Reading a minibinder's interface with ribosomal protein uS17

The target is small ribosomal subunit protein uS17 from an unclassified Candidatus Omnitrophota.

Target sequence: MEAMSRRKHKIGIVVSDSMEKTIVVRIGRSAKHPVYGRIMSKSRKVMAHDEKKEAKAGDRVSIEETRPLSKNKRWRLIEVLK

Starting binder: DGEDEGLSEEDRERARRIRNLLDFGMEELEEVLNAEFEDEGMRREKLEFLEEVLKLILKQAKKIKNISPRLLRRIRRFRRKVRALQ

Folding the sequences together gives this model.
């Protein structure tokens, strides 16, 4: 029996809501790495499933990693944060 | 906050989203201003992202009837800072 508590959760901001039941979310933090002037990992964009079309560009959201729902969609919307 | 007084519910939500984008964009912009890195590709990617965020903000702001002067000032400040980096 699979427990849901070990799936990755991320907070991000929606940067596109134009796709069918799909949002593009920018997640991760740019973190300075002070050594030798190499200071940032690349922020990443992920596609998340939004079954009920609840999220729009500019919303802060909580998303959860899932099994692949399509070629590039491995996350789903859990909650639009206020 | 009476800043959004008189806005429709839809426009109030638009203002909230704009504020989220501004908060996020300013944080990213401060990283660019405070970082000392020689990777032009990474810097250019962040600048392109900031321009994308600015475009989203402007598109949504145009739809708000009677957008608050304070929010409009924040948008203009962000725009100036993004453009100054280019």
């Amino acid at each position: 029996m699979e427990a849901m508590s070990r799936r990755k959760h991320k907070i991000g901001i929606v940067v596109s809501d134009s796709m069918e039941k799909t949002i593009v979310v920018r997640i991760g933090r740019s973190a300075k790495h002070p050594v030798y002037g190499r200071i940032m990992s690349k922020s990443r964009k992920v596609m998340a499933h939004d079954e009920k079309k609840e999220a729009k560009a500019g919303d802060r959201v909580s998303i959860e990693e899932t099994r692949p729902l399509s070629k590039n969609k491995r996350w789903r919307l859990i909650e639009v944060l206020k | 906050d009476g800043e959004d007084e008189g806005l429709s519910e839809e426009d109030r939500e638009r203002a909230r989203r704009i504020r989220n984008l501004l908060d996020f964009g300013m944080e990213e912009l401060e990283e660019v201003l405070n970082a000392e890195f020689e990777d032009e590709g990474m810097r250019r990617e962040k600048l392109e992202f900031l321009e994308e965020v600015l475009k989203l903000i402007l598109k949504q702001a145009k739809k708000i009837k009677n957008i608050s002067p304070r929010l409009l000032r924040r948008i203009r400040r962000f725009r100036r800072k993004v453009r100054a980096l280019q």

Every structure and outcome here is a computer prediction, and none has been checked by experiment.

1. Problem: In the starting design, our first baseline, helix 1 residue R17 lies against target K56, G58 and D59, forming a salt bridge with D59. Binder E28 grazes target S43. In what direction, if any, would R17H/E28D move predicted binding? Solution: Sharply downward. The mutant cannot be placed reliably on the target. Histidine, shorter and mostly neutral, probably cannot sustain the bridge.

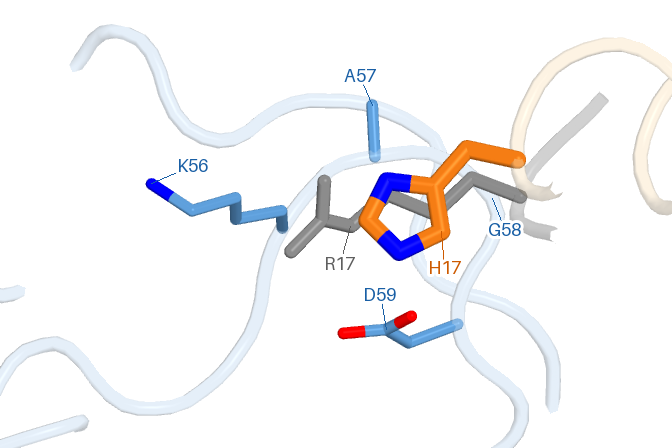
R17H beside target K56, G58 and D59, with the old side chain gray, the new one orange and target residues blue. In every panel, a dashed line is a polar contact in that particular model; the text follows the consensus of the predictions, so the two can differ.

2. Problem: Binder R16 also bridges to target D59, while E45 in helix 2 brushes target S43. How does R16Q/E45N bind compared with the baseline? Solution: More weakly, the model predicts, and with no dependable pose. Removing a positive partner for D59 may matter more than altering a marginal contact.

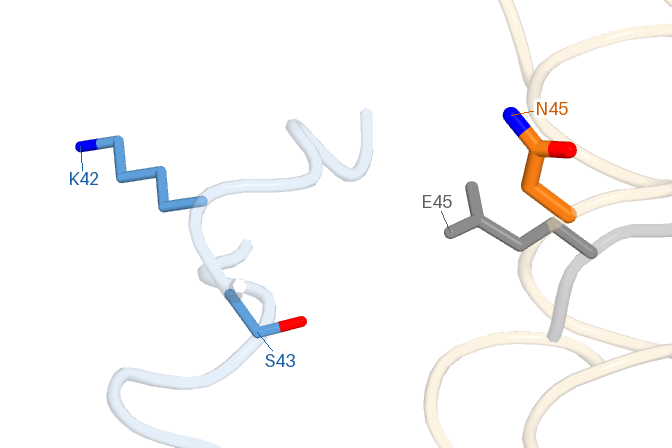
E45N near target K42 and S43.

3. Problem: In helix 1, E13 pairs with target K82, R16 pairs with target D59, and L21 rests on target I13 and G58. Is E13D/R16Y/L21F a gain or a loss? Solution: A predicted loss. The binder docks differently: D13 and Y16 make no lasting contact, and F21 meets target M19, V24 and M47. Lost salt bridges and a bulkier side chain could both unsettle the original fit.

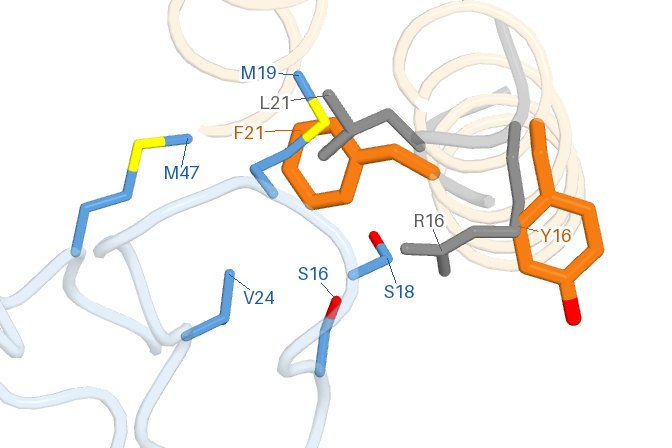
L21F and R16Y with target S16, S18, M19, V24 and M47, the old binder overlaid on the new pose.

4. Problem: Binder R16 and R17 both engage target D59. Does R16Y/R17W outperform the baseline? Solution: No, it is predicted to underperform badly, and its placement is uncertain. Aromatic rings offer surface but no positive charge, which presumably leaves D59 without a partner.

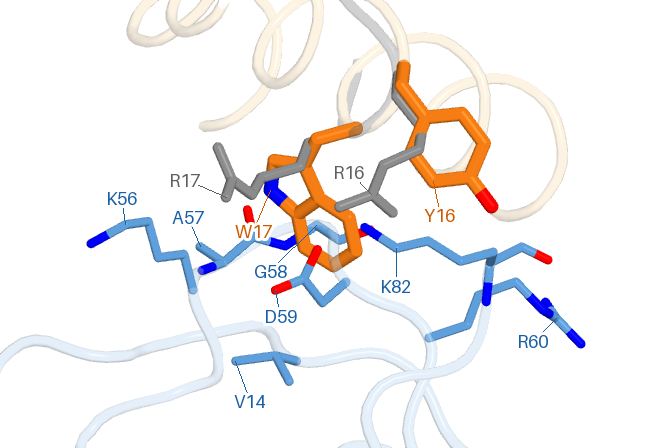
R16Y/R17W overlaid on the earlier pose, near target K56, G58, D59 and K82.

5. Problem: E31 and N34, late in helix 1, have no steady hold on the target. Which way would E31F/N34W move predicted binding? Solution: Downward, with no trustworthy docking. Neither replacement removes an established contact, so the contacts do not explain the decline.

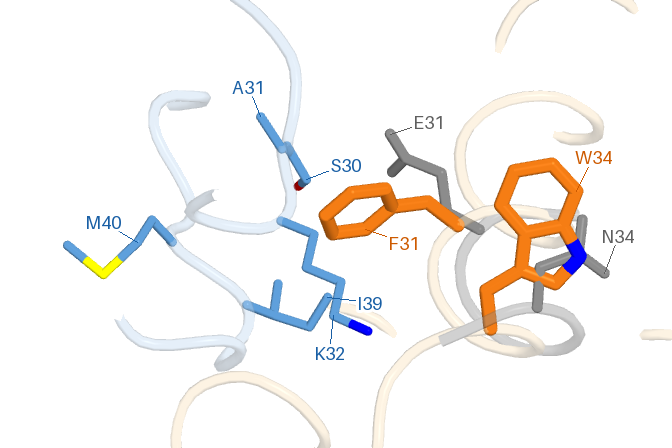
E31F/N34W near target S30, K32, I39 and M40.

6. Problem: Binder R17 bridges to target D59, and E52 in helix 2 bridges to target K45. How does R17E/E52D compare with the baseline? Solution: It is expected to bind much more weakly, and no clear pose emerges. Glutamate at 17 would likely repel D59, while the shorter aspartate may struggle to reach K45.

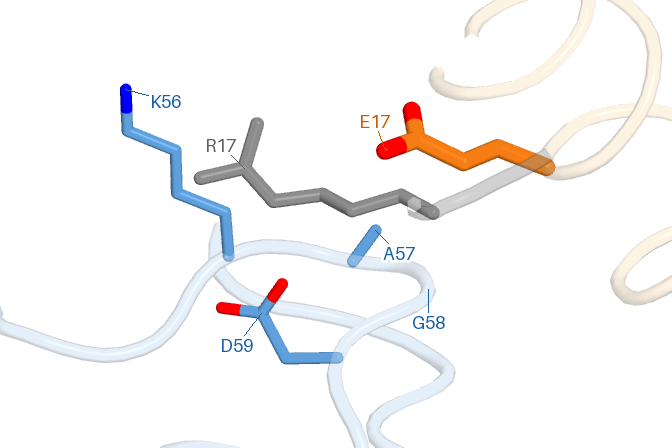
R17E beside target K56, G58 and D59.

7. Problem: Binder N34 has no regular target partner, and E52 pairs with target K45. Is N34R/E52Q a gain or a loss? Solution: A predicted gain, and this mutant becomes the baseline. R34 remains unengaged, while Q52 hydrogen-bonds to K45. Glutamine keeps glutamate's reach, so a neutral contact may suffice here, though neither replacement can be credited alone.

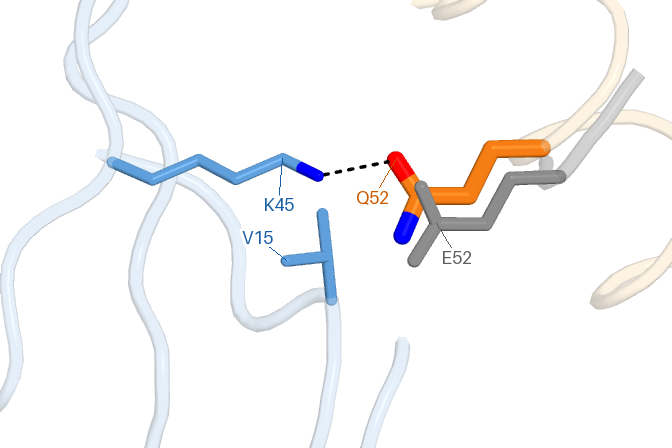
E52Q with target V15 and K45.

8. Problem: In helix 2, M42 leans on target I39 and L56 on target V15. Does M42F/L56Y outperform the baseline? Solution: No, the model puts it far behind. The pose shifts, F42 loses touch, and Y56 meets target A57 instead. Binder L21 also leaves target I13, F49 leaves target R26, and a salt bridge from E31 to target R29 breaks. The rigid rings may fit poorly enough to displace both helices.

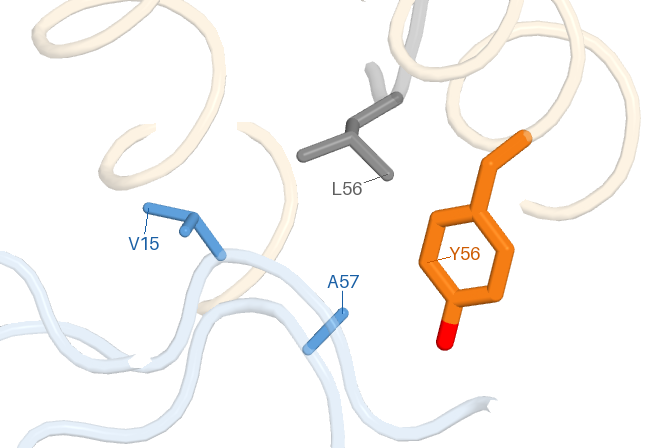
L56Y with target V15 and A57.

9. Problem: Binder R17 holds target D59, and F49 in helix 2 covers target V15 and R26. In what direction would R17H/F49Q move predicted binding? Solution: Steeply downward, with no settled pose. Both mutants containing R17H fare this way, which points to the lost arginine, although the polar Q49 may contribute.

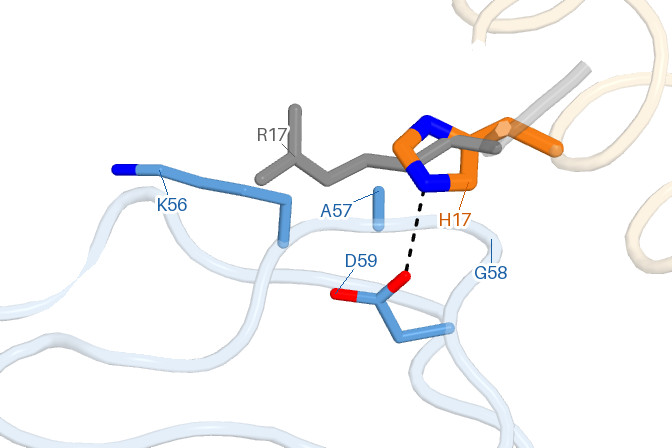
R17H near target K56, A57, G58 and D59.

10. Problem: In helix 1, N20 hydrogen-bonds to the backbone of target G58 and lies against target R60, while E28 skims target R26. How does N20Y/E28L bind relative to the baseline? Solution: Far more weakly, by prediction, and the model cannot dock it convincingly. A backbone hydrogen bond demands close spacing, which tyrosine is probably too large to preserve.

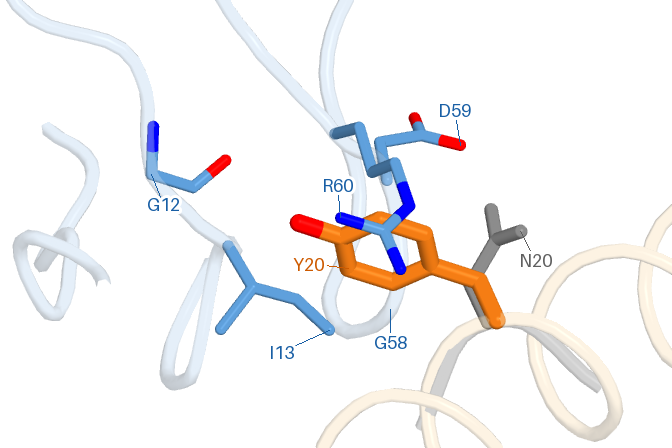
N20Y overlaid on the earlier pose, near target I13, G58, D59 and R60.

11. Problem: Binder R17 and N20 grip neighbouring target residues, D59 and G58. Is R17E/N20F a gain or a loss? Solution: A large predicted loss, with the pose left in doubt. Glutamate reverses the charge and phenylalanine has no hydrogen-bonding side chain, so both attachments to this strand probably go.

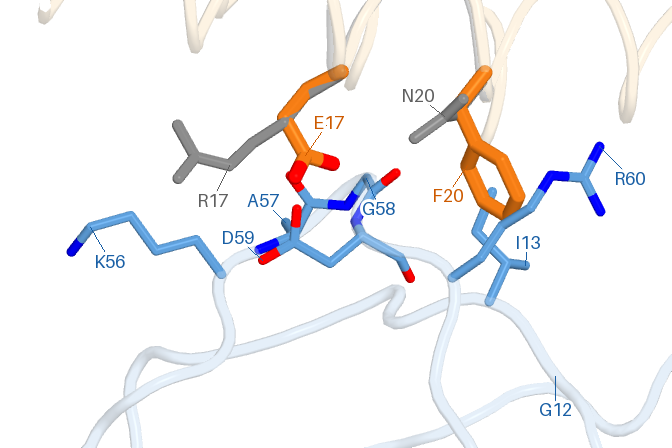
R17E/N20F overlaid on the earlier pose, near target K56, G58, D59 and R60.

12. Problem: E38, in the loop between the binder's first two helices, has no stable target contact, and L56 touches target V15. Does E38I/L56M outperform the baseline? Solution: No, it is predicted to underperform. I38 reaches target I39 and M56 still touches V15, so the contacts offer no clear reason. An added hydrophobic contact does not guarantee a better design.

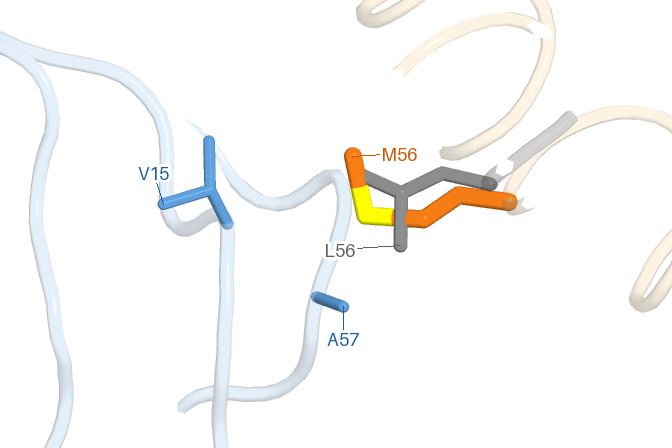
L56M with target V15 and A57.

13. Problem: Binder N20 bonds to the backbone of target G58, and L21 nestles against target I13 and G58. Which way would N20Q/L21H move predicted binding? Solution: Far downward, with no credible pose. Glutamine keeps the amide but may overshoot the backbone, and polar histidine likely suits I13 less well than leucine does.

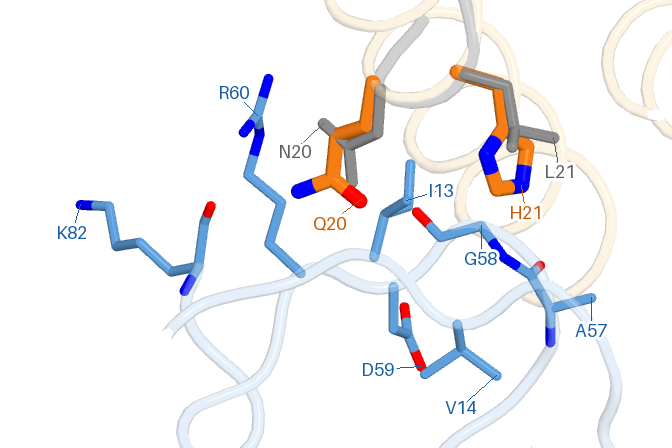
N20Q/L21H overlaid on the earlier pose, near target I13, G58 and R60.

14. Problem: Binder N20 contacts target G58 and R60, whereas G41 and K46 in helix 2 have no consistent partners. How does N20R/G41D/K46A compare with the baseline? Solution: Its modelled binding is much weaker, and its position is unresolved. Arginine at 20 would bring extra length and a like charge beside R60, plausibly spoiling the backbone bond.

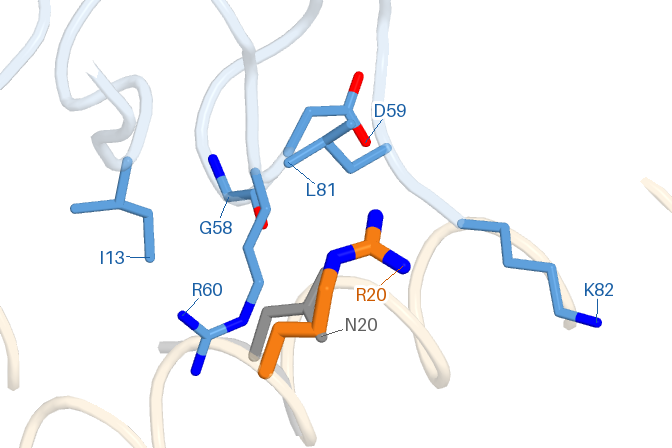
N20R overlaid on the earlier pose, near target G58, D59 and R60.

15. Problem: Binder M42 sits against target I39, and K46 makes no lasting contact. Is M42W/K46Y a gain or a loss? Solution: A predicted loss. W42 moves to target S41 and K42, while Y46 hydrogen-bonds to target R29 and touches target M40, K42 and S43. R29 also swaps its salt bridge from binder E31 to E28. The new contacts do not account for the loss, though fitting two large rings against this loop may carry a cost.

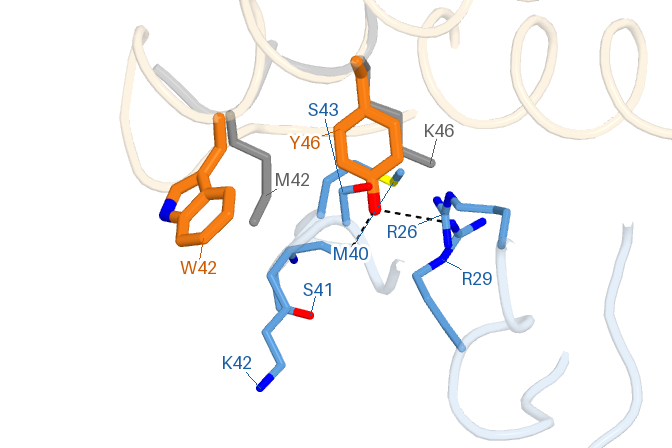
M42W/K46Y with target R29, M40, S41, K42 and S43, the old binder overlaid on the new pose.

16. Problem: Binder K46 is still unengaged, and F49 lies across target V15 and R26. Does K46R/F49A outperform the baseline? Solution: Yes, it is predicted to, and it becomes the baseline. R46 reaches target S43, and A49 retains only R26. Binder Q52 now touches V15 and hydrogen-bonds to R26. Removing the ring may give Q52 room, but the added arginine could matter too.

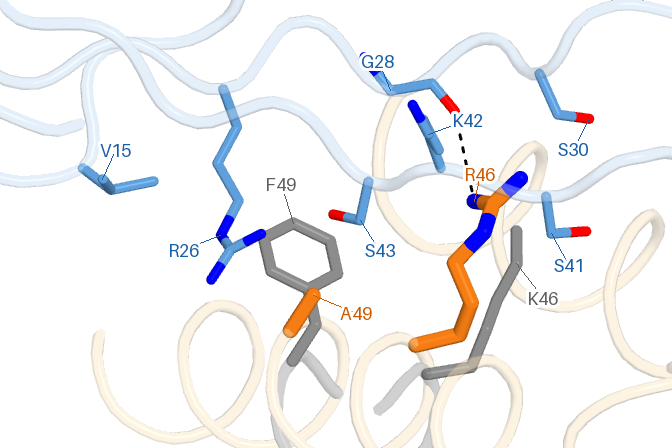
K46R/F49A with target V15, R26, S41 and S43.

17. Problem: Binder R16 and R17 bridge to target D59, though they lie near the like charges of target K82 and K56, respectively. In what direction would R16N/R17W move predicted binding? Solution: Strongly downward, with no reliable placement. Any relief from repulsion seems outweighed by losing both partners for D59.

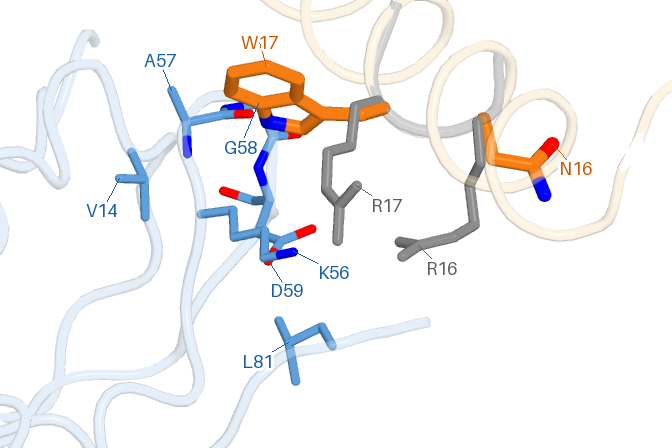
R16N/R17W overlaid on the earlier pose, near target K56, G58 and D59.

18. Problem: G2, near the binder's N-terminus, has no steady target contact. Loop residue E38 grazes target R38, and Q60 in helix 2 hydrogen-bonds to the backbone of target A57. How does G2P/E38K/Q60L bind compared with the baseline? Solution: More tightly, the model predicts, so it becomes the baseline. Binder K38 settles against target R38, while P2 and L60 make no regular contact. Bringing like charges together and dropping a hydrogen bond does not readily explain the gain, and the three effects cannot be separated.

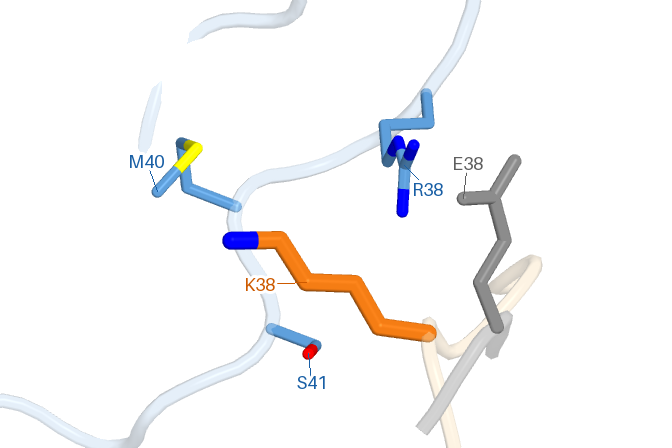
E38K with target R38, M40 and S41.

19. Problem: Binder E31 rests against target R29, and E40 in helix 2 has no steady partner. Is E31A/E40D a gain or a loss? Solution: Seemingly neither; the prediction is a wash, and the baseline stays. A31 just brushes target I39, and D40 remains unengaged, suggesting that the R29 contact contributes little.

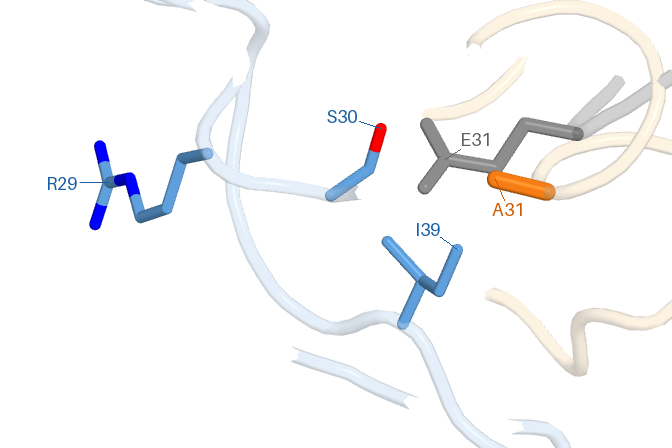
E31A near target R29, S30 and I39.

The best design is mutant 18, which carries G2P/N34R/E38K/K46R/F49A/E52Q/Q60L. It is predicted to bind far better than the start, with a confidently modelled interface.

Final binder: DPEDEGLSEEDRERARRIRNLLDFGMEELEEVLRAEFKDEGMRRERLEALEQVLKLILKLAKKIKNISPRLLRRIRRFRRKVRALQ

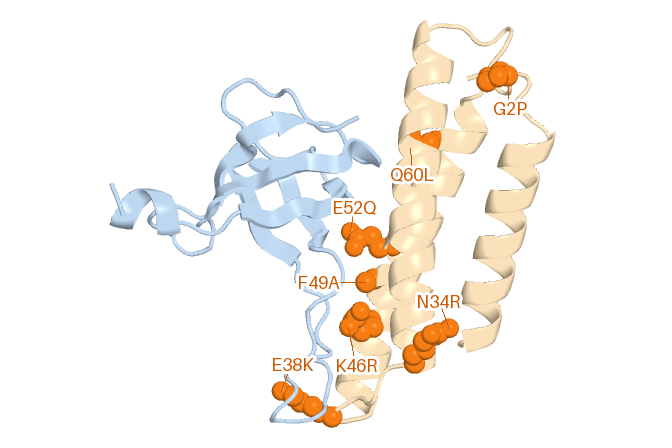
The final complex, with the target pale blue, the binder pale orange and side chains that differ from the start as orange spheres.

What, then, does this target want? The predictions favor a helix 1 with arginine at 17 for target D59, asparagine at 20 for the backbone of target G58, and hydrophobic L21 and F24 over target I13. Every mutant altering 17 or 20 falls far behind, although each also carries other replacements. R16 seems worth keeping too, even though it is not among the final contacts.

On helix 2, the predictions favor flexible M42 and R46 along the target's S41 to S43 loop, where R46 ends up hydrogen-bonded to the S41 backbone. They also favor a small A49 beside target R26, a neutral, polar Q52 reaching target R26 and V15, and aliphatic L56 on V15. The binder's loop accepts lysine at 38, and the contacts of E31 and Q60 appear dispensable.

The modelled results argue against removing or reversing the positive charge facing target D59, and against enlarging binder position 20. They also discourage aromatic replacements made simply to add surface, since every mutant that introduces one is predicted to bind more weakly.